The target is pyridoxal 5'-phosphate synthase (glutamine hydrolyzing) from the Terrabacteria group, possibly just one domain of it.

Target sequence: METGTSRVKKGMAEMQKGGVIMDVMNAEQARIAEAAGASAVMALERVPSDIRAAGGVARMADPTVVEEVMKVVSIPVMAKARIGHFVEAKVLESMGVDYIDESEVLTPADEVFHINKKEFTVPFVCGARDLGEALRRIGEGASMLRTKGEPGTGNIVAR

Starting minibinder: SEERERLYRRLMKVALEAYDEQVRQGRYPGVSREEFRRIFQKMIEVFRLRANGEDDQIDKVFDLN

Predicted complex (target, then binder):
């Protein structure tokens, strides 16, 4: 049965259809993205060069980046949570982000358990490479799909 | 700053509640609650160091892997 929360999530996903989501690392970048006509911004983590040099991969979005961005733009703010990390998603939801992107660039989606996104009020964006992956993400409660592995801008397909 | 520290305290509370919810649902996280708290606290310390521009201190915090 479709609930009021589910209906709101579908409406939010529809608003992003065909739009451009821009990655940002701070408030200045977020203001620039909004002025350029982005439909939403993705608040990224700060990645120091030494963590990156050690082979580190971006993890949960940096809460201070999320908070800074949310204070300065009126368009939706998205933040990333690692695939299957329920706690990360709950932390982001508690911060009031408009969307959670459950994705990792290097992790094949079907090789890990995913978050049951129906347990959240916030809509989720997921990557999918083919119809089978898309249907599985939708079955888990994803509200939007995009081309897997694209940072920054991407194609958004509502459910 | 005090505002940022309030945020971190709130996020820890949310994280522990989420941990407890997974356990109640029979989804065991593979670590004890206290171990989880310590791991999340280290993540917060990394966030704090980044926010303060003290990225060179992250090695001292980091035994996350």
């Amino acid at each position: 049965m479709e609930t009021g929360t589910s209906r709101v999530k579908k409406g939010m996903a529809e608003m992003q259809k065909g739009g451009v989501i821009m990655d940002v690392m701070n408030a200045e970048q977020a203001r620039i993205a909004e002025a350029a006509g982005a439909s939403a911004v993705m608040a990224l983590e700060r990645v120091p060069s030494d963590i990156r040099a050690a082979g580190g991969v971006a993890r949960m979005a940096d809460p201070t980046v999320v908070e800074e961005v949310m204070k300065v733009v009126s368009i939706p703010v998205m933040a990333k949570a690692r695939i299957g990390h329920f706690v990360e998603a709950k932390v982001l939801e508690s911060m009031g982000v408009d969307y959670i992107d459950e994705s990792e660039v290097l992790t094949p989606a079907d090789e890990v358990f995913h978050i049951n996104k129906k347990e959240f009020t916030v809509p989720f964006v997921c990557g999918a490479r083919d119809l089978g992956e898309a249907l599985r993400r939708i079955g888990e409660g994803a509200s939007m799909l995009r081309t897997k592995g694209e940072p920054g801008t991407g194609n958004i397909v509502a459910r | 700053s005090e505002e940022r520290e309030r945020l971190y305290r709130r996020l820890m509370k949310v994280a522990l509640e989420a941990y407890d919810e997974q356990v109640r649902q029979g989804r065991y996280p593979g670590v004890s609650r206290e171990e989880f708290r310590r791991i999340f606290q280290k993540m917060i310390e990394v966030f704090r160091l980044r926010a303060n521009g003290e990225d060179d201190q992250i090695d001292k915090v980091f035994d996350l892997n």

All structures and binding effects described here are computed predictions, not measurements.

Q: Is predicted binding impaired by R50M in the binder's second helix?

A: No, it's about the same, so the starting design remains the template, the best design so far. Neither version settles convincingly on the target, leaving no reliable contacts by which to compare charged arginine with nonpolar methionine.

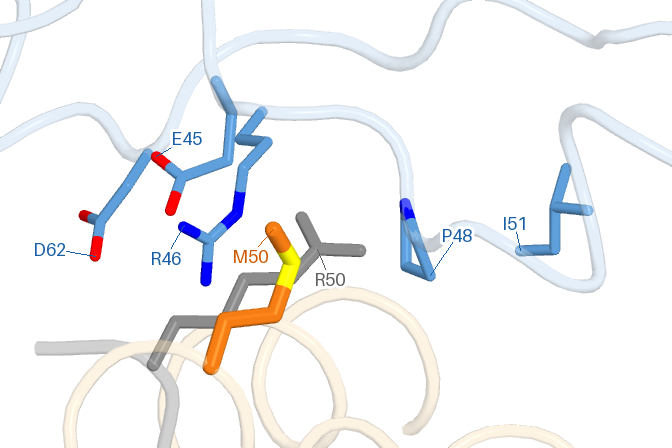
R50M near target E45, R46 and D62, with the old side chain gray, the new one orange and target residues blue. The close-ups each come from a single predicted structure, whose polar contacts are dashed; some don't hold up in repeat predictions, and the text doesn't count them.

Q: Is it true that A15G with F36N would leave binding unaffected?

A: No, predicted binding drops. Glycine tends to loosen a helix, and asparagine gives up an aromatic surface. Either might matter, but neither mutant nor template has a dependable placement from which to judge.

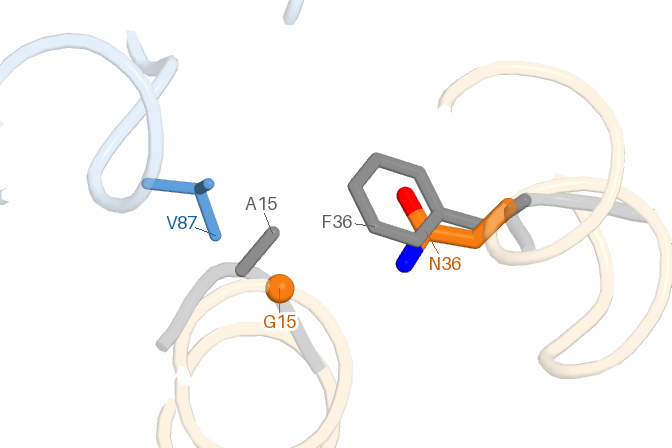
A15G and F36N near target V87, with the old binder laid onto the new pose.

Q: Assuming the V14K, F47M mutant were built, would it beat the template at binding?

A: Probably not; it is predicted to fall short. The changes add a charge to the first helix and remove a ring from the second. The binding position is still uncertain, so contacts cannot explain the decline.

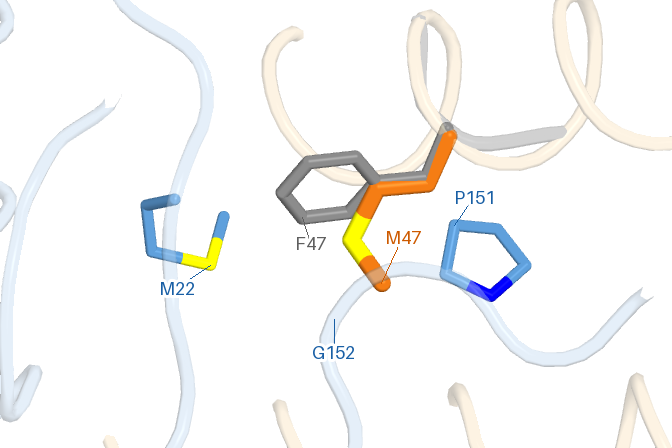
F47M near target M22, P151 and G152, with the old binder laid onto the new pose.

Q: Does the F40W, M43R mutant show enhanced predicted affinity over the template?

A: Yes, greatly enhanced, and a well-defined complex appears. On the binder's second helix, W40 rests against target V87 and V91, while R43 forms a salt bridge with target E88 and lies along target R59 despite their shared positive charge. A broad ring on nonpolar side chains and a neighboring charge pair plausibly fix the binder in place, though their contributions cannot be separated. This mutant becomes the template.

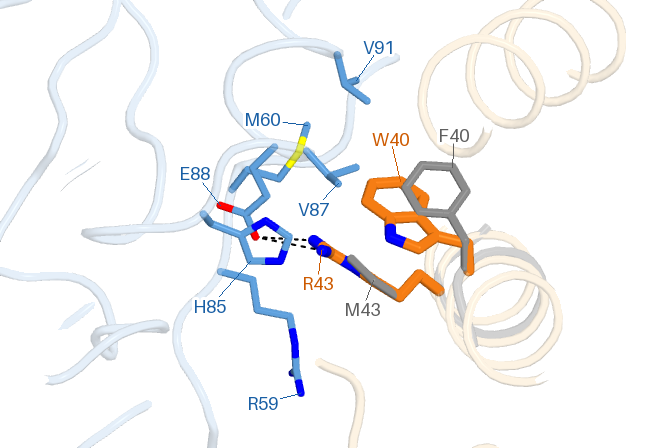
F40W and M43R among target R59, M60, V87, E88 and V91.

Q: Are R10F and E21A together likely to make the binder stickier toward the target?

A: No, it is predicted to be less sticky. In the first helix, R10 pairs with target E67, whereas F10 leans on target S94 and cannot form that salt bridge. E21 lies against target F86, which the short alanine hardly reaches. Either loss could be responsible.

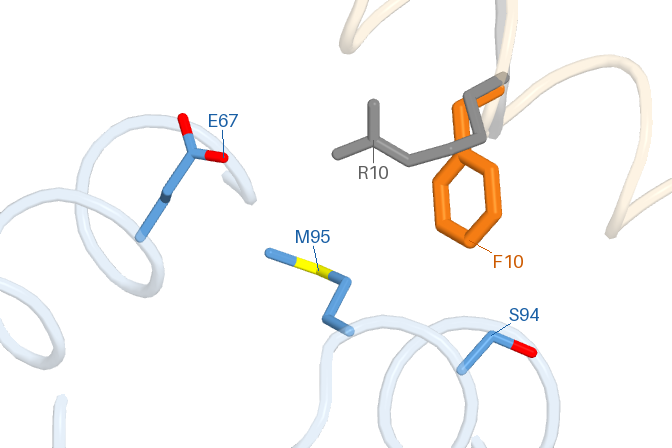
R10F beside target E67, S94 and M95.

Q: For predicted binding, is R27Q an upgrade or a downgrade?

A: Neither; a sideways move, and the template stays. R27 sits in a binder loop and only grazes target N116, while glutamine makes no lasting contact. There appears to be little to lose here.

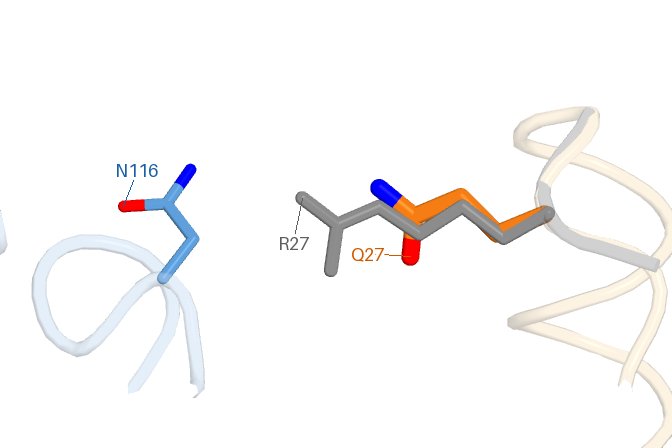
R27Q near target N116.

Q: Is predicted binding impaired by F47W?

A: Not at all; it's enhanced, and W47 joins the template. Both rings sit on the second helix and lie against target D62 and P63. Since the partners are the same, the likely explanation is that tryptophan covers this patch more fully, with proline offering a good surface for an aromatic face.

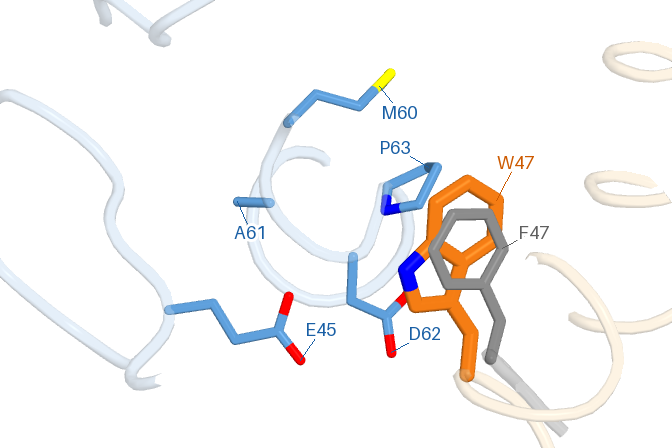
F47W beside target M60, D62 and P63.

Q: Is it true that R50L would leave binding unaffected?

A: No, predicted binding drops. With the binder now seated, R50 lies against target E45 and forms a salt bridge with it. Leucine only brushes target R46, V47 and D62. This polar loop region seems to reward a long, positive side chain. The neutral result for R50M came before there was a defined interface to disrupt.

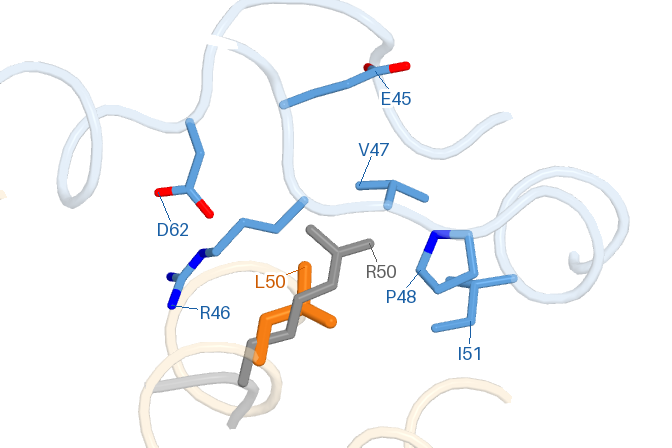
R50L among target E45, R46, V47 and D62.

Q: Assuming the V14L, W47F mutant were built, would it beat the template at binding?

A: Probably not; it is predicted to fall far short, and it loses its defined placement. In the template, V14 fits against target V91 and S94, and W47 covers target D62 and P63. An earlier template stayed seated with F47, which suggests that the larger leucine crowds the interface, but V14L is not tested alone.

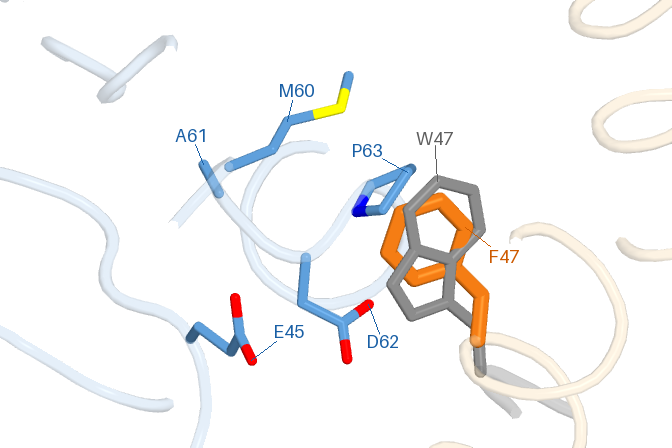
W47F near target M60, D62 and P63.

Q: Does the W40F, R50Q mutant show enhanced predicted affinity over the template?

A: No, sharply diminished. W40 spans target M60, V87, E88 and V91, while phenylalanine keeps only a faint touch on V91. Q50 hydrogen-bonds to the backbone of target R46 but gives up the salt bridge with target E45. The new bond apparently cannot offset the combined loss of ring contact and charge pairing.

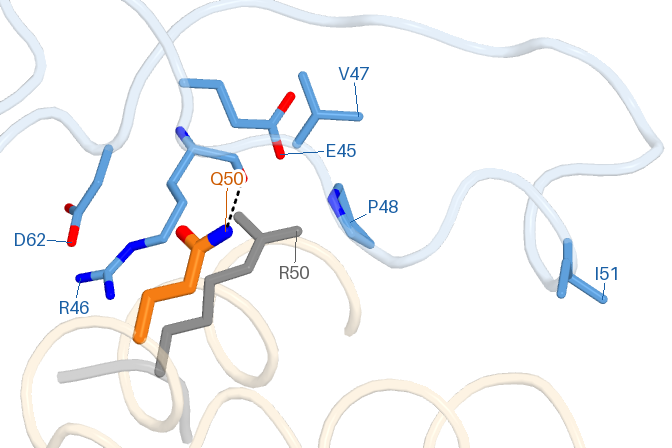
R50Q beside target E45, R46 and D62.

Q: Are Y8L and F36H together likely to make the binder stickier toward the target?

A: Yes, it is predicted to be stickier, and both enter the template. The changed residues offer little explanation: L8 has less contact with target T64 than tyrosine had, and H36 meets target V87 as phenylalanine did. Elsewhere, binder R4 gains a salt bridge with target E68, while also nearing the positive target R46, and binder L7 leaves target P63 and gains target M95. The first helix may be settling more favorably, but neither change can take the credit alone.

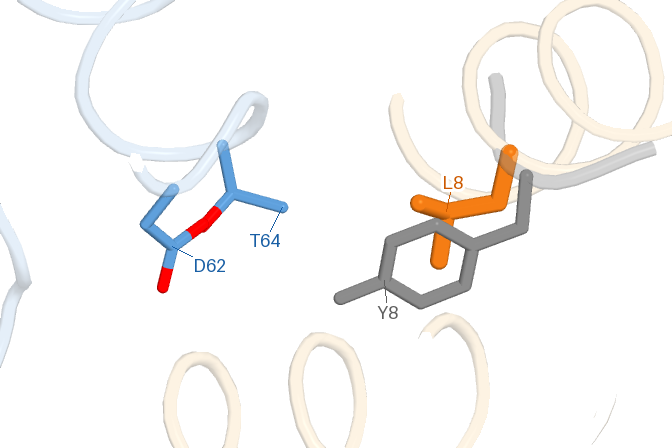
Y8L near target D62 and T64.

Q: For predicted binding, is E3K with A51L an upgrade or a downgrade?

A: A downgrade. Near the start of the first helix, E3 pairs with target K71, although it also sits close to the negative target E67. Lysine turns that pairing into a meeting of like charges. L51 contacts target T64 as alanine did, while binder R4 loses its contact there and binder R50 gains a salt bridge with target D62. The charge reversal is a plausible cause, though leucine's bulk may contribute.

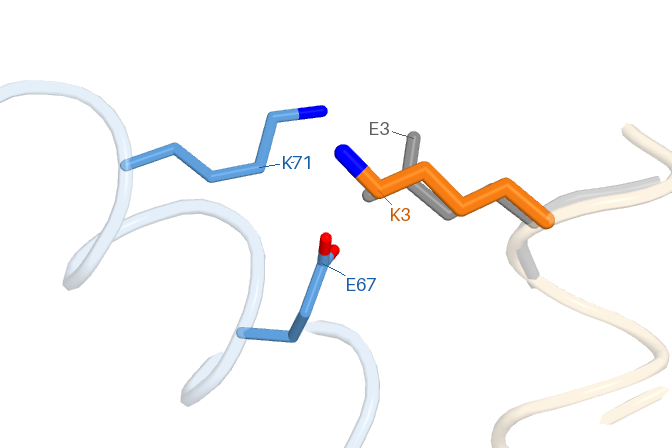
E3K beside target E67 and K71.

Q: Is predicted binding impaired by L7E with N65D?

A: Yes, severely. L7 nestles against target E67 and M95, whereas glutamate scarcely reaches M95 and brings a negative charge to an already acidic area. At the binder's tail, N65 only skims target R59, and aspartate has no steady partner. Position 7 is the likelier culprit, by inference. New contacts from binder R10 to target S94 and binder R50 to target D62 do not rescue the mutant.

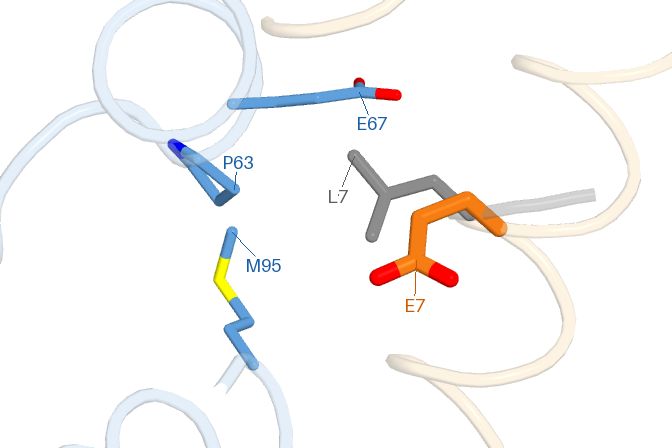
L7E among target P63, E67 and M95.

Q: Is it true that L7A with R43W would leave binding unaffected?

A: No, predicted binding drops steeply, and the binder shifts. Alanine retains only a light touch on target E67, losing leucine's contact with target M95. R43 runs along target R59, M60 and E88 and pairs with E88; tryptophan keeps only R59. Binder R50 picks up bonds to target D62 and the R46 backbone, but these seem a poor exchange for what both helices lose.

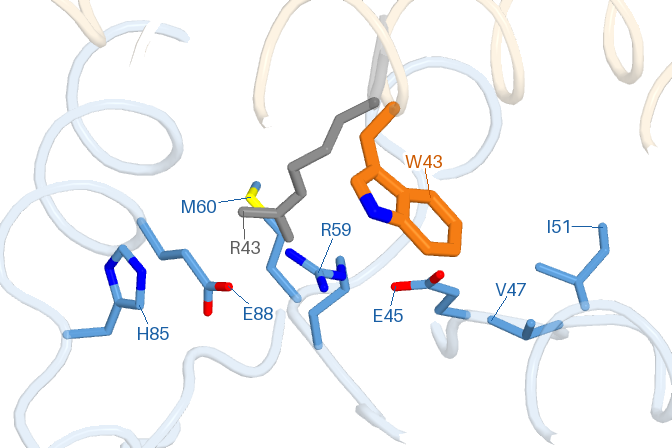
R43W among target R59, M60 and E88.

Q: Assuming the A15Q mutant were built, would it beat the template at binding?

A: Probably not; it is predicted to fall far short, with no reliable binding position. A15, in the first helix, makes only light contact with target V87 and V91. That need not mean spare room: a longer, polar side chain may not fit so close to these valines.

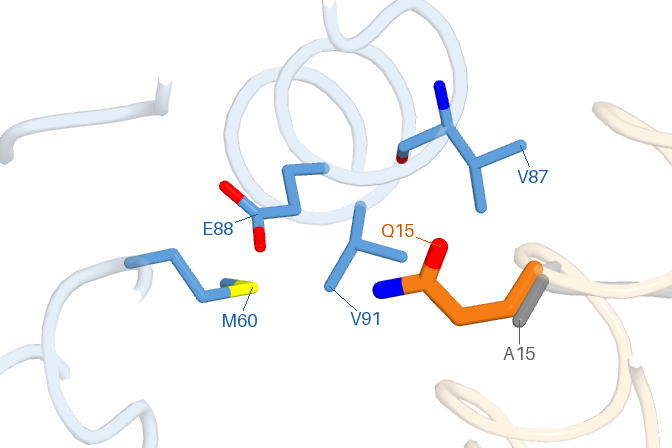
A15Q laid onto the template's pose, near target M60, V87, E88 and V91.

Q: Does the R4E, R43I mutant show enhanced predicted affinity over the template?

A: No, greatly diminished, and the binder moves. E4 still meets target T64 but loses the salt bridge with target E68. I43 touches target R59 but cannot pair with target E88. Binder L7, W40 and A51 also lose contact with target M95, M60 and T64, respectively. Removing both arginines relieves their like-charge encounters with target R46 and R59, yet the lost attractions appear to matter more.

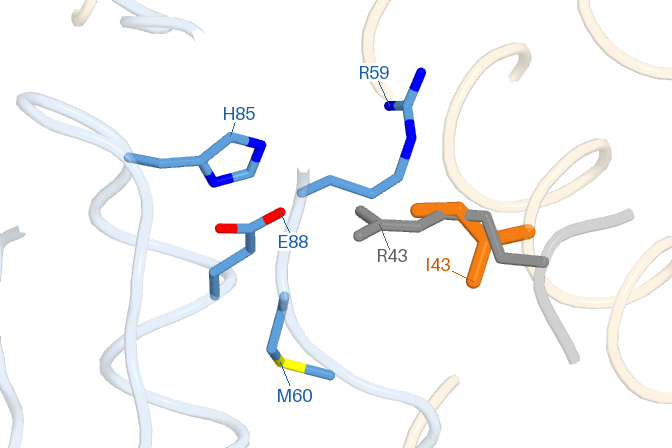
R43I among target R59, M60 and E88.

Q: Is A15R likely to make the binder stickier toward the target?

A: No, it is predicted to be far less sticky, and its placement becomes uncertain. Arginine differs from glutamine in charge but fares similarly. That points to size, or a polar group against target V87 and V91, as the problem where alanine fits.

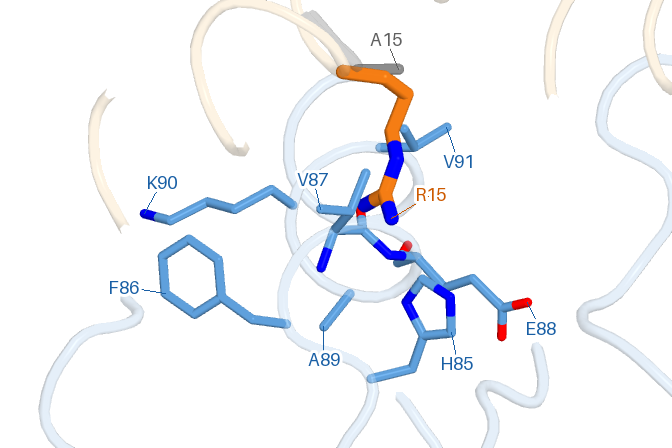
A15R laid onto the template's pose, near target V87, E88, K90 and V91.

Q: For predicted binding, is R4T with R27Q an upgrade or a downgrade?

A: Neither; a sideways move, and the template stays. T4 loses the salt bridge with target E68 and only grazes target T64, though it also ends the like-charge encounter with target R46. Q27 gives up the salt bridge that R27 makes with target E119 in this template, and binder L7 gains contact with target T64. These peripheral charge pairs seem dispensable, which suggests that the R4E, R43I decline involves position 43 or the added negative charge.

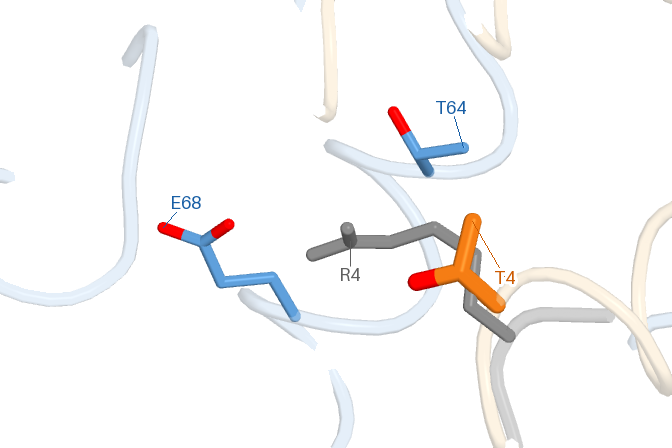
R4T beside target T64 and E68.

The best design overall carries Y8L, F36H, F40W, M43R and F47W. It is predicted to bind far better than the starting design, with a confidently modelled interface.

Final sequence: SEERERLLRRLMKVALEAYDEQVRQGRYPGVSREEHRRIWQKRIEVWRLRANGEDDQIDKVFDLN

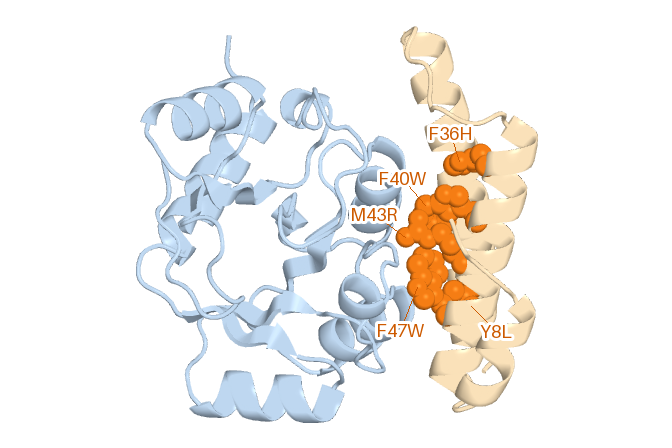
The final complex, with the target pale blue, the binder pale orange and the side chains that differ from the start as orange spheres.

The predictions favor a binder that covers the target's nonpolar patches and pairs with the charges around them. On the second helix, they favor tryptophan at 40 over target M60, V87 and V91, and at 47 over target M60, D62 and P63. Long, positive side chains suit 43 and 50, reaching target E88 and E45. The evidence for W47 and R50 comes from single changes, while that for W40 and R43 comes from paired ones.

On the first helix, the modelled interface rests on medium nonpolar side chains, L7 and L11, against target M95, and on compact V14 and A15 beside target V91. Binder A18, E21 and Q22 meet target F86, and an acidic residue at 3 suits target K71. L8 and H36 are favored as a pair, while the arginines at 4 and 27 appear replaceable.

The predictions weigh most clearly against long, polar side chains at 15. They also discourage removing the positive charge at 43 or 50, shrinking either tryptophan, making position 7 small or acidic, and, more tentatively, enlarging position 14.